A Designed Three-Helix Minibinder Against PasA from Teredinibacter turnerae

Target, the PasA protein of Teredinibacter turnerae: MADNMAVRVDEHLLFAQLLLADGARSACLDGTHPQTQRAYLQAVILQLDLALVCYCGEISGAKPSSDVLGALAADIPEPGEDSRLSELRELQRNESSWLAQLGRFTNQIRKGQAPRPSPEHEASANFIAVSGATGDFWSEASLESIENIRSCLVRCIANQRDLAQEY

Starting binder, 77 residues: SKAKEKVLKLLEKLIKFIKKALDDMSDEDAIEVLEELKEIFEKAKKDSDPDVRIVFLALIIEIEILIDEAKKKLKKS

Co-folded model of the target and the binder:
């Protein structure tokens, strides 16, 4: 079980990397659909979320929660929680951290923040004015910022795996 | 965007050249060279206008994939 989760972690991290490369190349091309970049951003974010879900399963040896970032933020830890999970929990609760940023991106995707549709629906909901003025999720997301999160996640997992081998 | 496409094609030729140059290196030496190239391109990206940054990002990610492949080869023994 734990070995299967470690393979899945590495697979999802690789998929994120491949999608980032394709998304960056796509951004250089004319004639792509106007939602192409948002599709790449969502795909990468979801792969990083899945990598983290599998990684928490790797640590615990149990089936992962489908909303690990929410659980890290909200759940009260059991006595004797693995120090790697404790570190992730402390990181998630630090609002300025890359992990908290990943949590905000995944939460926005899970709540169904859609690509910007035709204006008639957004105008009736007054959606555009509010989103544009208040730091819309999509105004903060970029391939560069998501690559930074991927790099930090890769480093965090590598460091924690190295420490675990001591014992 | 037409200029970005031309720069992307030039950078893809650069990646192909880099891969060819690495054929004669050990995986350990390849990683060292690729890490240094990545650092150079990260600095160039920082100094670039936003439109050009995306091209450097694509290049950096390709280099990272090459680094990861070389590291996997080193771990297989």
């Amino acid at each position: 079980m734990a070995d299967n989760m470690a393979v899945r972690v590495d697979e999802h991290l690789l998929f994120a990397q491949l999608l980032l490369a394709d998304g960056a190349r796509s951004a250089c091309l004319d004639g792509t659909h106007p939602q192409t970049q948002r599709a790449y951003l969502q795909a990468v974010i979801l792969q990083l979320d899945l990598a983290l879900v599998c990684y928490c399963g790797e640590i615990s040896g149990a089936k992962p929660s489908s909303d690990v970032l929410g659980a890290l933020a909200a759940d009260i830890p059991e006595p004797g929680e693995d120090s790697r999970l404790s570190e992730l929990r402390e990181l998630q609760r630090n609002e300025s951290s890359w992990l908290a940023q990943l949590g905000r991106f995944t939460n926005q995707i899970r709540k169904g923040q859609a690509p910007r549709p035709s204006p008639e629906h957004e105008a009736s909901a007054n959606f555009i004015a509010v989103s544009g003025a208040t730091g819309d999720f999509w105004s903060e997301a970029s391939l560069e910022s998501i690559e930074n999160i991927r790099s930090c996640l890769v480093r965090c997992i590598a460091n924690q795996r190295d420490l675990a081998q001591e014992y | 965007s037409k200029a970005k496409e031309k720069v992307l094609k030039l950078l893809e030729k650069l990646i192909k050249f880099i891969k060819k140059a690495l054929d004669d290196m050990s995986d350990e030496d390849a990683i060292e060279v690729l890490e240094e190239l990545k650092e150079i391109f990260e600095k160039a990206k920082k100094d670039s206008d936003p439109d050009v940054r995306i091209v450097f990002l694509a290049l950096i990610i390709e280099i990272e994939i090459l680094i990861d492949e070389a590291k996997k080869k080193l771990k297989k023994s």

The structures and binding effects described here were all computed, and none was measured. Whether any of these designs binds in reality is unknown.

The site on the target was mostly helical. One stretch ran from Leu14 to Cys28 and ended in a loop at Leu29 and Asp30. Leu143, Glu144, Glu147 and Arg150 came from a later helix. The surface was therefore mixed, with greasy patches of leucine and alanine beside charged residues of both signs.

The starting binder met it with helices 1 and 3, helped by Lys45 of helix 2, which paired with the target's Glu144. On helix 1, Leu8 packed against Arg25 and Cys28, Glu12 formed a salt bridge with Arg25, and Glu5 lay against Leu29 and hydrogen-bonded to the backbone of Asp30. On helix 3, Ile54, Leu57, Ala58, Ile61 and Ile65 supplied the greasy contacts. Glu64 paired with Arg150 although Glu147 was close by, and Asp68 hydrogen-bonded to Gln17. In each design below, mutations were made in the current lead, which at first was this starting binder.

Design 1. The mutation was isoleucine 65 to histidine, on helix 3. The affinity of this variant was predicted to come out behind that of the current lead, which stayed in place. Ile65 had packed against the target's Gln17, and His65 was modelled against the same residue. The contacts therefore do not explain the loss.

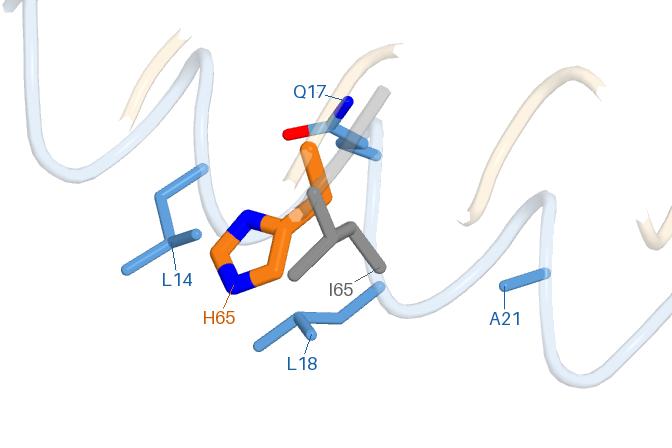
Isoleucine 65 to histidine, with the old side chain in gray, the new one in orange and the target's Leu14, Gln17, Leu18 and Ala21 in blue. The close-ups each come from a single predicted structure, whose polar contacts are dashed; the discussion ignores those that don't recur across predictions.

Design 2. Two mutations on helix 1 were combined: lysine 4 to tryptophan and leucine 8 to valine. Carrying them, the binder was predicted to bind worse than the current lead, which was kept. Lys4 had only grazed the target's Ala27 and Cys28, whereas Leu8 had packed on Arg25 and Cys28. Neither new side chain could be placed reliably. Valine is smaller than leucine and may have covered less of the site, but the tryptophan could equally be to blame.

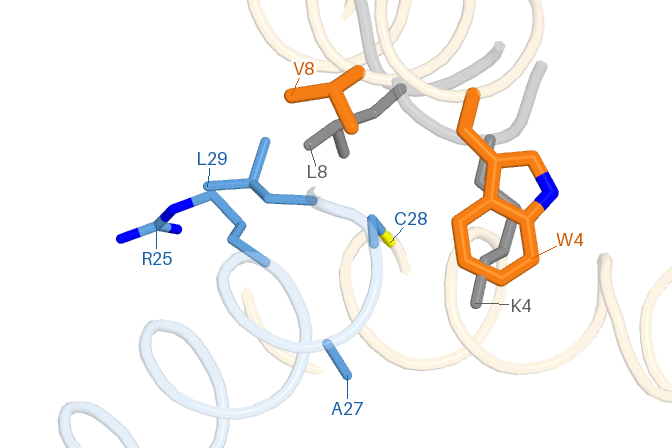
Lysine 4 to tryptophan and leucine 8 to valine, near the target's Arg25, Ala27, Cys28 and Leu29.

Design 3. Three tyrosines entered helix 3 together, replacing leucine 57, glutamate 64 and isoleucine 65. The predicted grip on the target was far looser than before, and the current lead stood. Leu57 had packed on Leu143, Glu144 and Glu147, Glu64 had paired with Arg150, and Ile65 had touched Gln17. No tyrosine had a dependable modelled position. Tyrosine carries no negative charge to replace that of Glu64, which probably contributed, though the three effects cannot be separated.

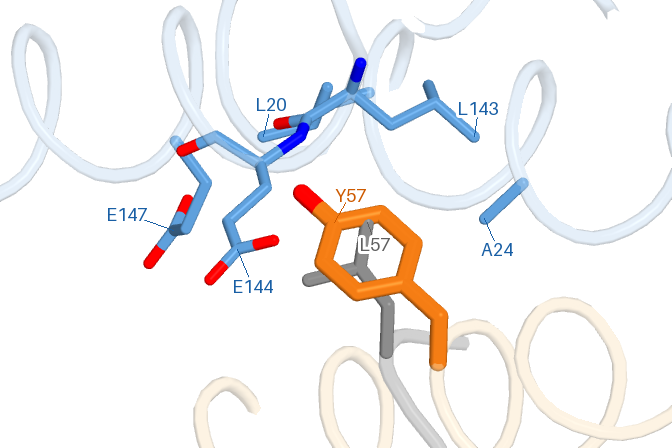
Leucine 57 to tyrosine, near the target's Leu20, Ala24, Leu143, Glu144 and Glu147.

Design 4. The mutation was lysine 2 to tyrosine, near the start of helix 1. The bond with the target was predicted to be about as strong as in the current lead, which was retained. Lys2 had made only marginal contact with the target's Asp30, and Tyr2 did no more. An aromatic ring with so little to rest on would be expected to add little.

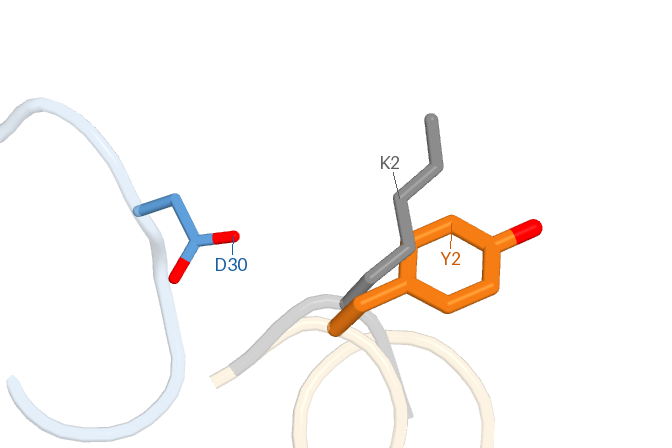
Lysine 2 to tyrosine, near the target's Asp30.

Design 5. Leucine 8 to valine was combined with leucine 57 to glycine and glutamate 64 to isoleucine. The predicted verdict for binding was a severe impairment, and the current lead was unchanged. The old side chains had packed on Arg25 and Cys28 (Leu8), packed on Leu143, Glu144 and Glu147 (Leu57), and paired with Arg150 (Glu64). None of the replacements was placed with confidence. Glycine has no side chain with which to replace leucine's contacts, a likely part of the loss, but the design does not isolate it.

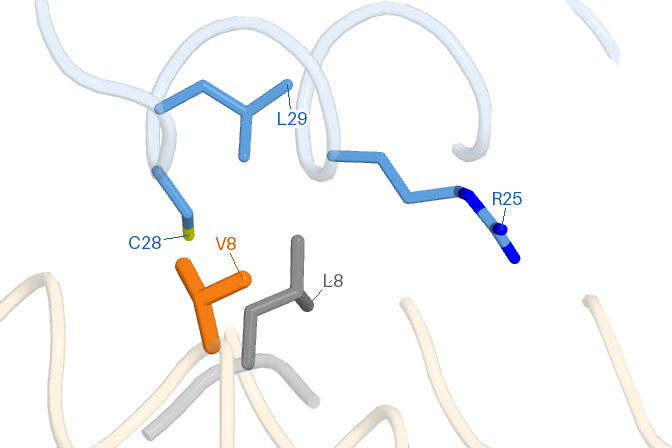
Leucine 8 to valine, near the target's Arg25, Cys28 and Leu29.

Design 6. Three mutations were made on helix 3: isoleucine 61 to leucine, glutamate 62 to aspartate and aspartate 68 to isoleucine. The variant's predicted grip was tighter than before, and it became the current lead. Leu61 kept the packing of Ile61 on Leu20 and Ala21 and added Gln17. Asp62 formed a salt bridge with Arg25, which Glu62 had merely brushed. Ile68 lost the hydrogen bond that Asp68 had made to Gln17, while Glu64 gained one to the same residue. Elsewhere, Lys45 lost its salt bridge with Glu144. The new pairing of opposite charges at position 62 may have helped, but the three mutations share the credit.

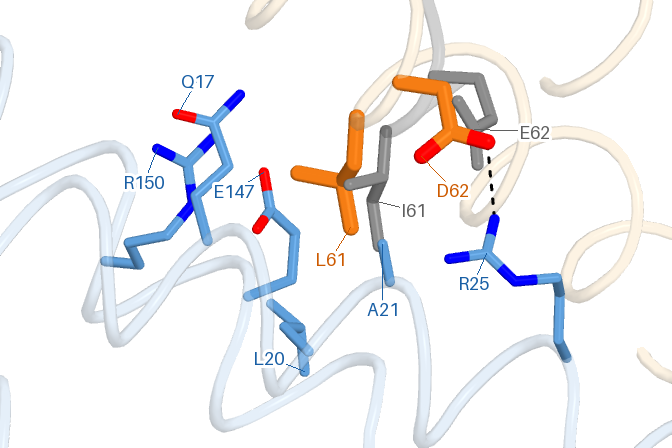
Isoleucine 61 to leucine and glutamate 62 to aspartate, near the target's Gln17, Leu20, Ala21, Arg25, Glu147 and Arg150.

Design 7. Isoleucine 54 to methionine, leucine 57 to serine and isoleucine 65 to methionine were introduced together. The affinity was predicted to come out far behind that of the current lead, which was kept. Ile54 had packed on Ala24 and Leu143, Leu57 on Leu143 and Glu147, and Ile65 on Gln17 and Leu18. The new side chains had no trustworthy placement. Serine is small and polar, a poor substitute for leucine against Leu143, though the methionines may also have contributed.

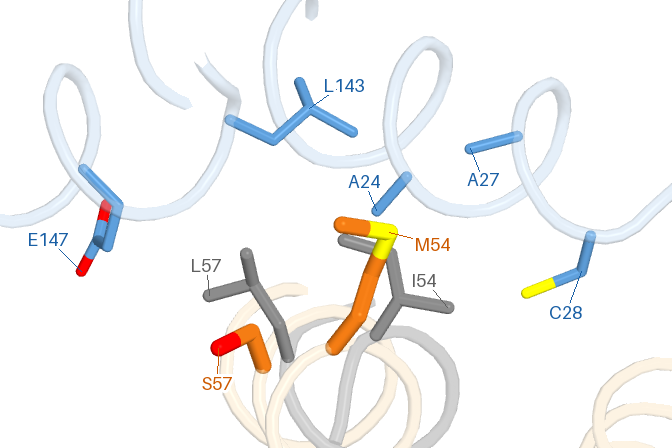
Isoleucine 54 to methionine and leucine 57 to serine, near the target's Ala24, Ala27, Cys28, Leu143 and Glu147.

Design 8. The mutation was lysine 4 to glutamine, on helix 1. Carrying it, the binder was predicted to bind better than the current lead, and it took over that place. Lys4 had only skimmed Ala27 and Cys28, while Gln4 packed on Cys28. The backbone of Ser1 also gained a hydrogen bond with the backbone of Cys28. Neither Ala27 nor Cys28 offers a negative charge to partner lysine, so an uncharged side chain may simply have suited the spot better.

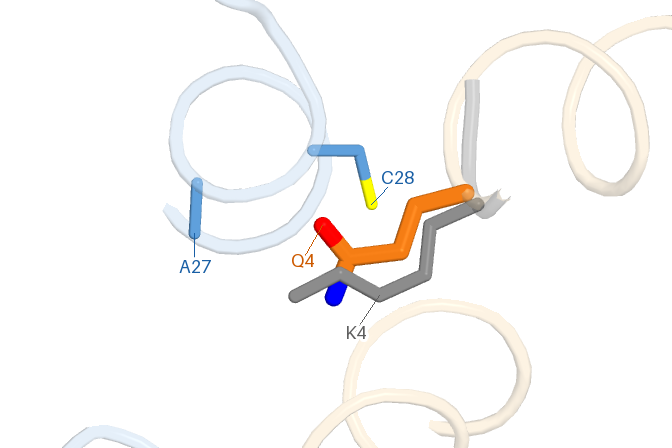
Lysine 4 to glutamine, near the target's Ala27 and Cys28.

Design 9. The mutation was glutamate 64 to glutamine, on helix 3. The bond with the target was predicted to be weaker than in the current lead, which remained. Glu64 had hydrogen-bonded to Gln17 and formed a salt bridge with Arg150, despite the like charge of Glu147 nearby. Gln64 kept only a slight touch on Gln17. Glutamine is uncharged and cannot form the salt bridge, which probably mattered more than relief from Glu147.

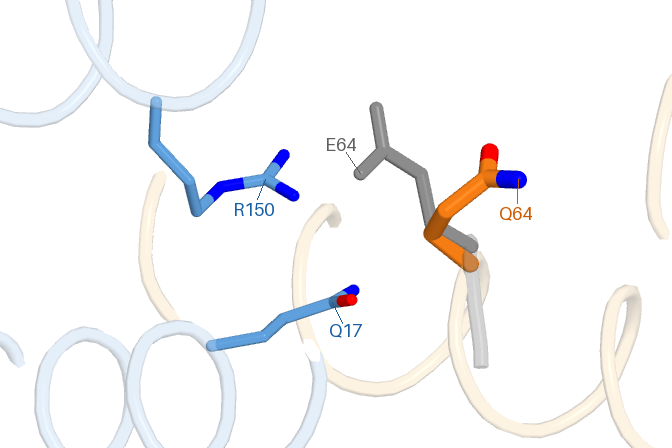
Glutamate 64 to glutamine, near the target's Gln17 and Arg150.

Design 10. Alanine 44 to glycine, on helix 2, was paired with lysine 75 to alanine, on helix 3. The predicted verdict for binding was essentially no change, and the current lead carried on. Neither position had a steady contact with the target before or after, so there was little at the interface to alter.

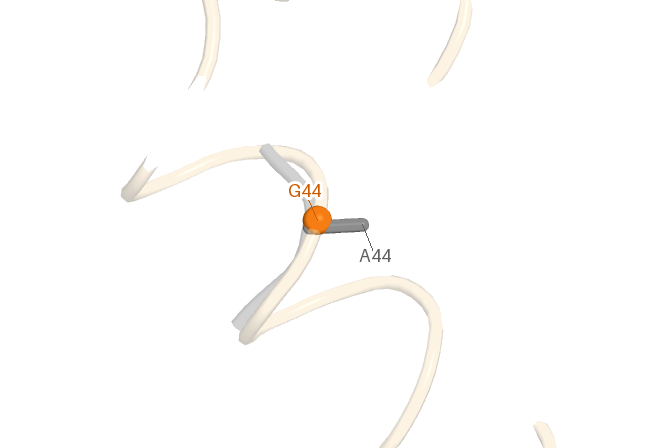
Alanine 44 to glycine, at a position with no target residue close by.

Design 11. Arginine 53 to glutamine and aspartate 62 to tyrosine were made together on helix 3. The variant's predicted grip was looser than before, and the current lead stayed. Arg53 had lightly touched Glu144, and Gln53 had no steady contact. Tyr62 packed on Ala21 and Arg25 and hydrogen-bonded to Asp22, but the salt bridge of Asp62 with Arg25 was gone. So were the bond between Ser1 and Cys28 and the packing of Ile54 on Leu143. Tyrosine's new contacts apparently did not make up for these losses, although the change at Arg53 may have played a part.

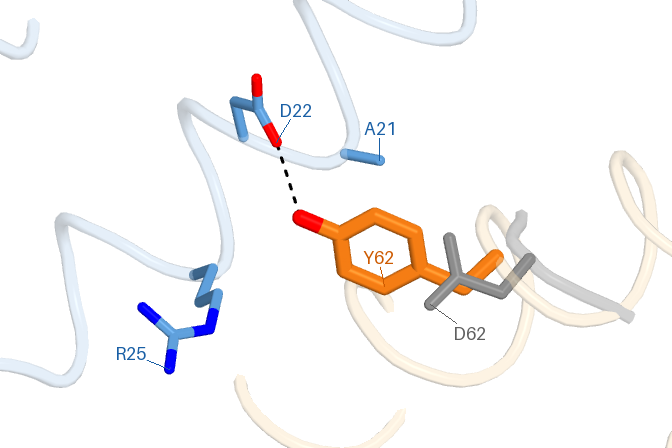
Aspartate 62 to tyrosine, near the target's Ala21, Asp22 and Arg25.

Design 12. Isoleucine 54 to valine was combined with isoleucine 65 to threonine, both on helix 3. The affinity was predicted to come out ahead of the current lead's, and this variant replaced it. Val54 kept the packing on Ala24 but lost Leu143. Thr65 still packed on Leu18 and now hydrogen-bonded to Gln17, while Glu64 lost its own hydrogen bond there. Threonine's polar group may suit the polar Gln17 better than isoleucine did, but the two mutations were not tested apart.

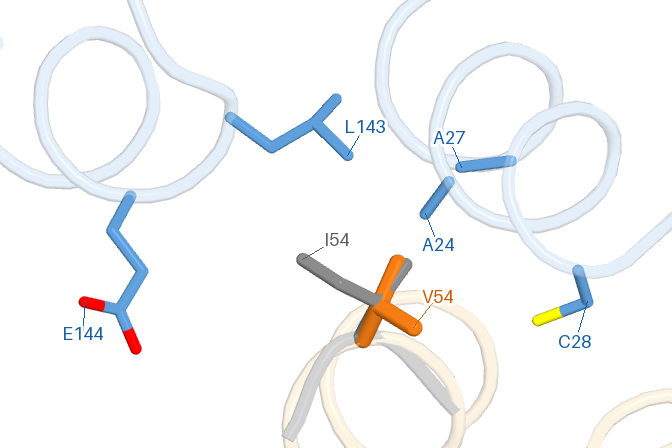
Isoleucine 54 to valine, near the target's Ala24, Ala27, Cys28, Leu143 and Glu144.

Design 13. The mutation was aspartate 51 to asparagine, at the beginning of helix 3. Carrying it, the binder was predicted to bind much like the current lead, which was kept. Neither side chain had a steady contact with the target, so removing this charge probably had little to act upon.

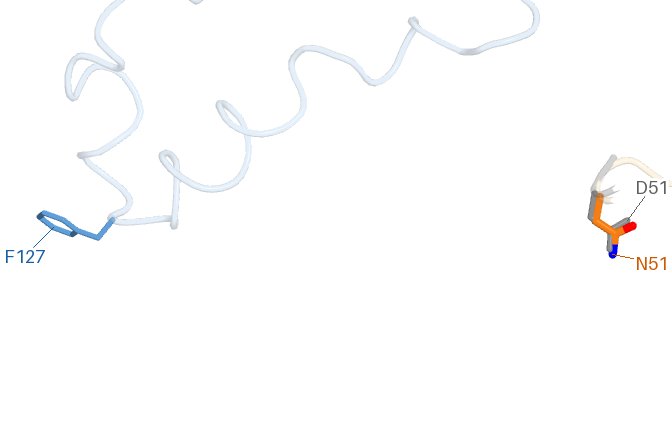
Aspartate 51 to asparagine, with the target's Phe127.

Design 14. Glutamate 5 to glutamine, on helix 1, was joined by lysine 45 to leucine, on helix 2. The bond with the target was predicted to be weaker than in the current lead, which held its place. Gln5 kept the packing on Leu29 and added a hydrogen bond to the backbone of Cys28. Leu45 lost the faint contact of Lys45 with Glu144. Elsewhere, the hydrogen bond from Ser1's backbone to Asp30 disappeared, as did the packing of Leu8 on Cys28 and of Ala58 on Ala24. These scattered losses may outweigh the one gain, but neither mutation can be singled out.

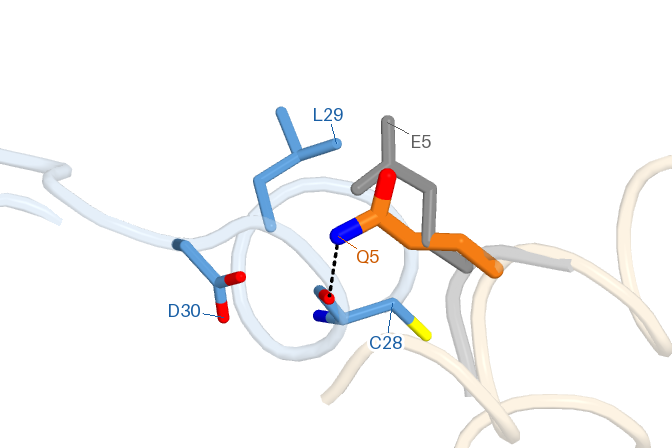
Glutamate 5 to glutamine, near the target's Cys28, Leu29 and Asp30.

Design 15. Lysine 13 to glycine, on helix 1, was paired with serine 48 to alanine, in a loop. The predicted verdict for binding was no real change, and the current lead was left as it was. Neither residue had a steady contact with the target, before or after, which fits the flat result.

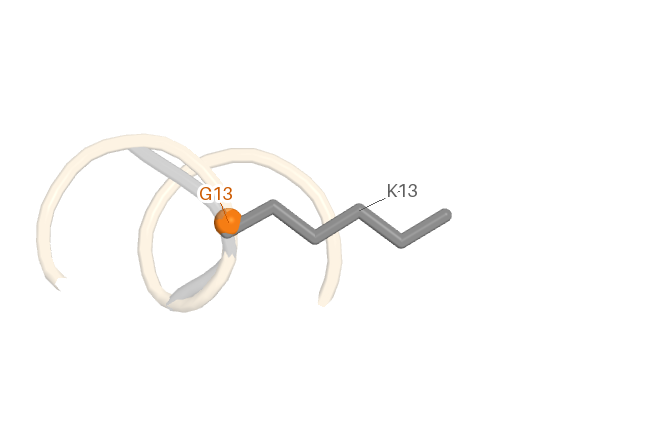
Lysine 13 to glycine, at a position with no target residue close by.

Design 16. Glutamate 5 to threonine, valine 55 to glutamate and leucine 57 to alanine were introduced together. The variant's predicted grip was far looser than before, and the current lead was kept. Glu5 had packed on Leu29, Val55 had just reached Cys28, and Leu57 had packed on Ala24, Leu143 and Glu147. None of the new side chains settled into a reliable position. Alanine is much smaller than leucine and probably filled less of the space by Leu143, but the other two mutations may share the blame.

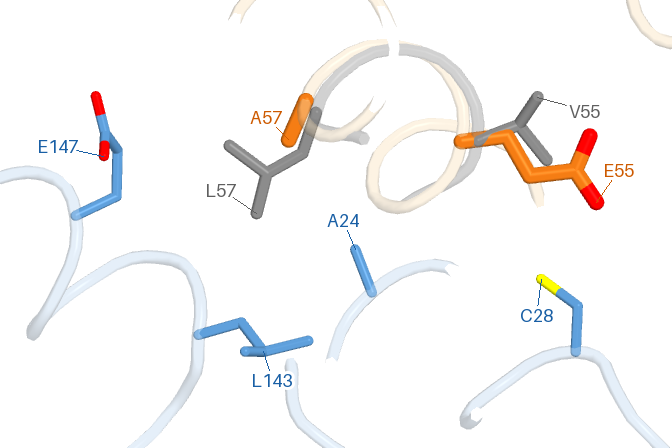
Valine 55 to glutamate and leucine 57 to alanine, near the target's Ala24, Cys28, Leu143 and Glu147.

The best design overall was therefore the one reached in Design 12, predicted to bind far better than the starting binder. It differs from the start by glutamine 4, valine 54, leucine 61, aspartate 62, threonine 65 and isoleucine 68.

Final binder: SKAQEKVLKLLEKLIKFIKKALDDMSDEDAIEVLEELKEIFEKAKKDSDPDVRVVFLALILDIETLIIEAKKKLKKS

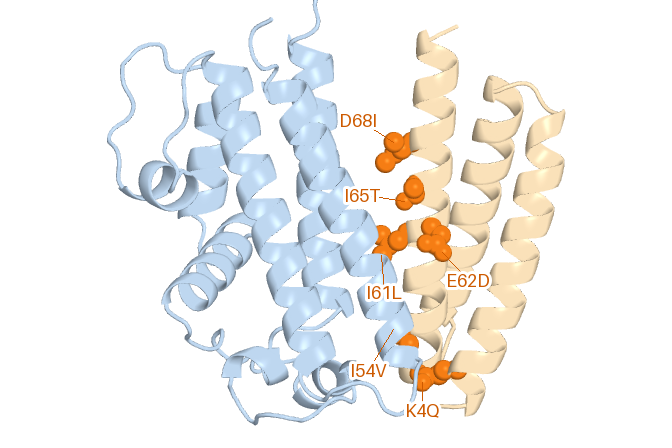
The whole final complex, with the target in pale blue, the binder in pale orange and the side chains that differ from the start as orange spheres.

What this target wants from a binder, as far as the predictions show, is a greasy strip on helix 3 flanked by well-placed negative charges. They favor leucine at 57, against Ala24, Leu143 and Glu147: tyrosine, glycine, serine and alanine there all came with large predicted losses, though always beside other mutations. Leucine at 61 and valine at 54 belong to the best design, but each arrived in a group. Leucine at 8 is also worth keeping, since both designs with valine there fell behind, again in company.

The charges should answer the target's arginines. Glutamate at 64, facing Arg150, has the clearest support, because glutamine alone was predicted to weaken binding. Aspartate at 62 pairs with Arg25, as does Glu12, which was never varied. Near Cys28, glutamine at 4 was predicted to improve on lysine by itself. At 65, threonine is favored beside Gln17, while histidine alone was unfavorable. Glutamate at 5 is best left alone, with the caution that its replacements were never tested singly.

The predictions advise against trimming Leu57, removing the charge at 64, or expecting much from positions 13, 44, 48, 51 and 75, which lie away from the target.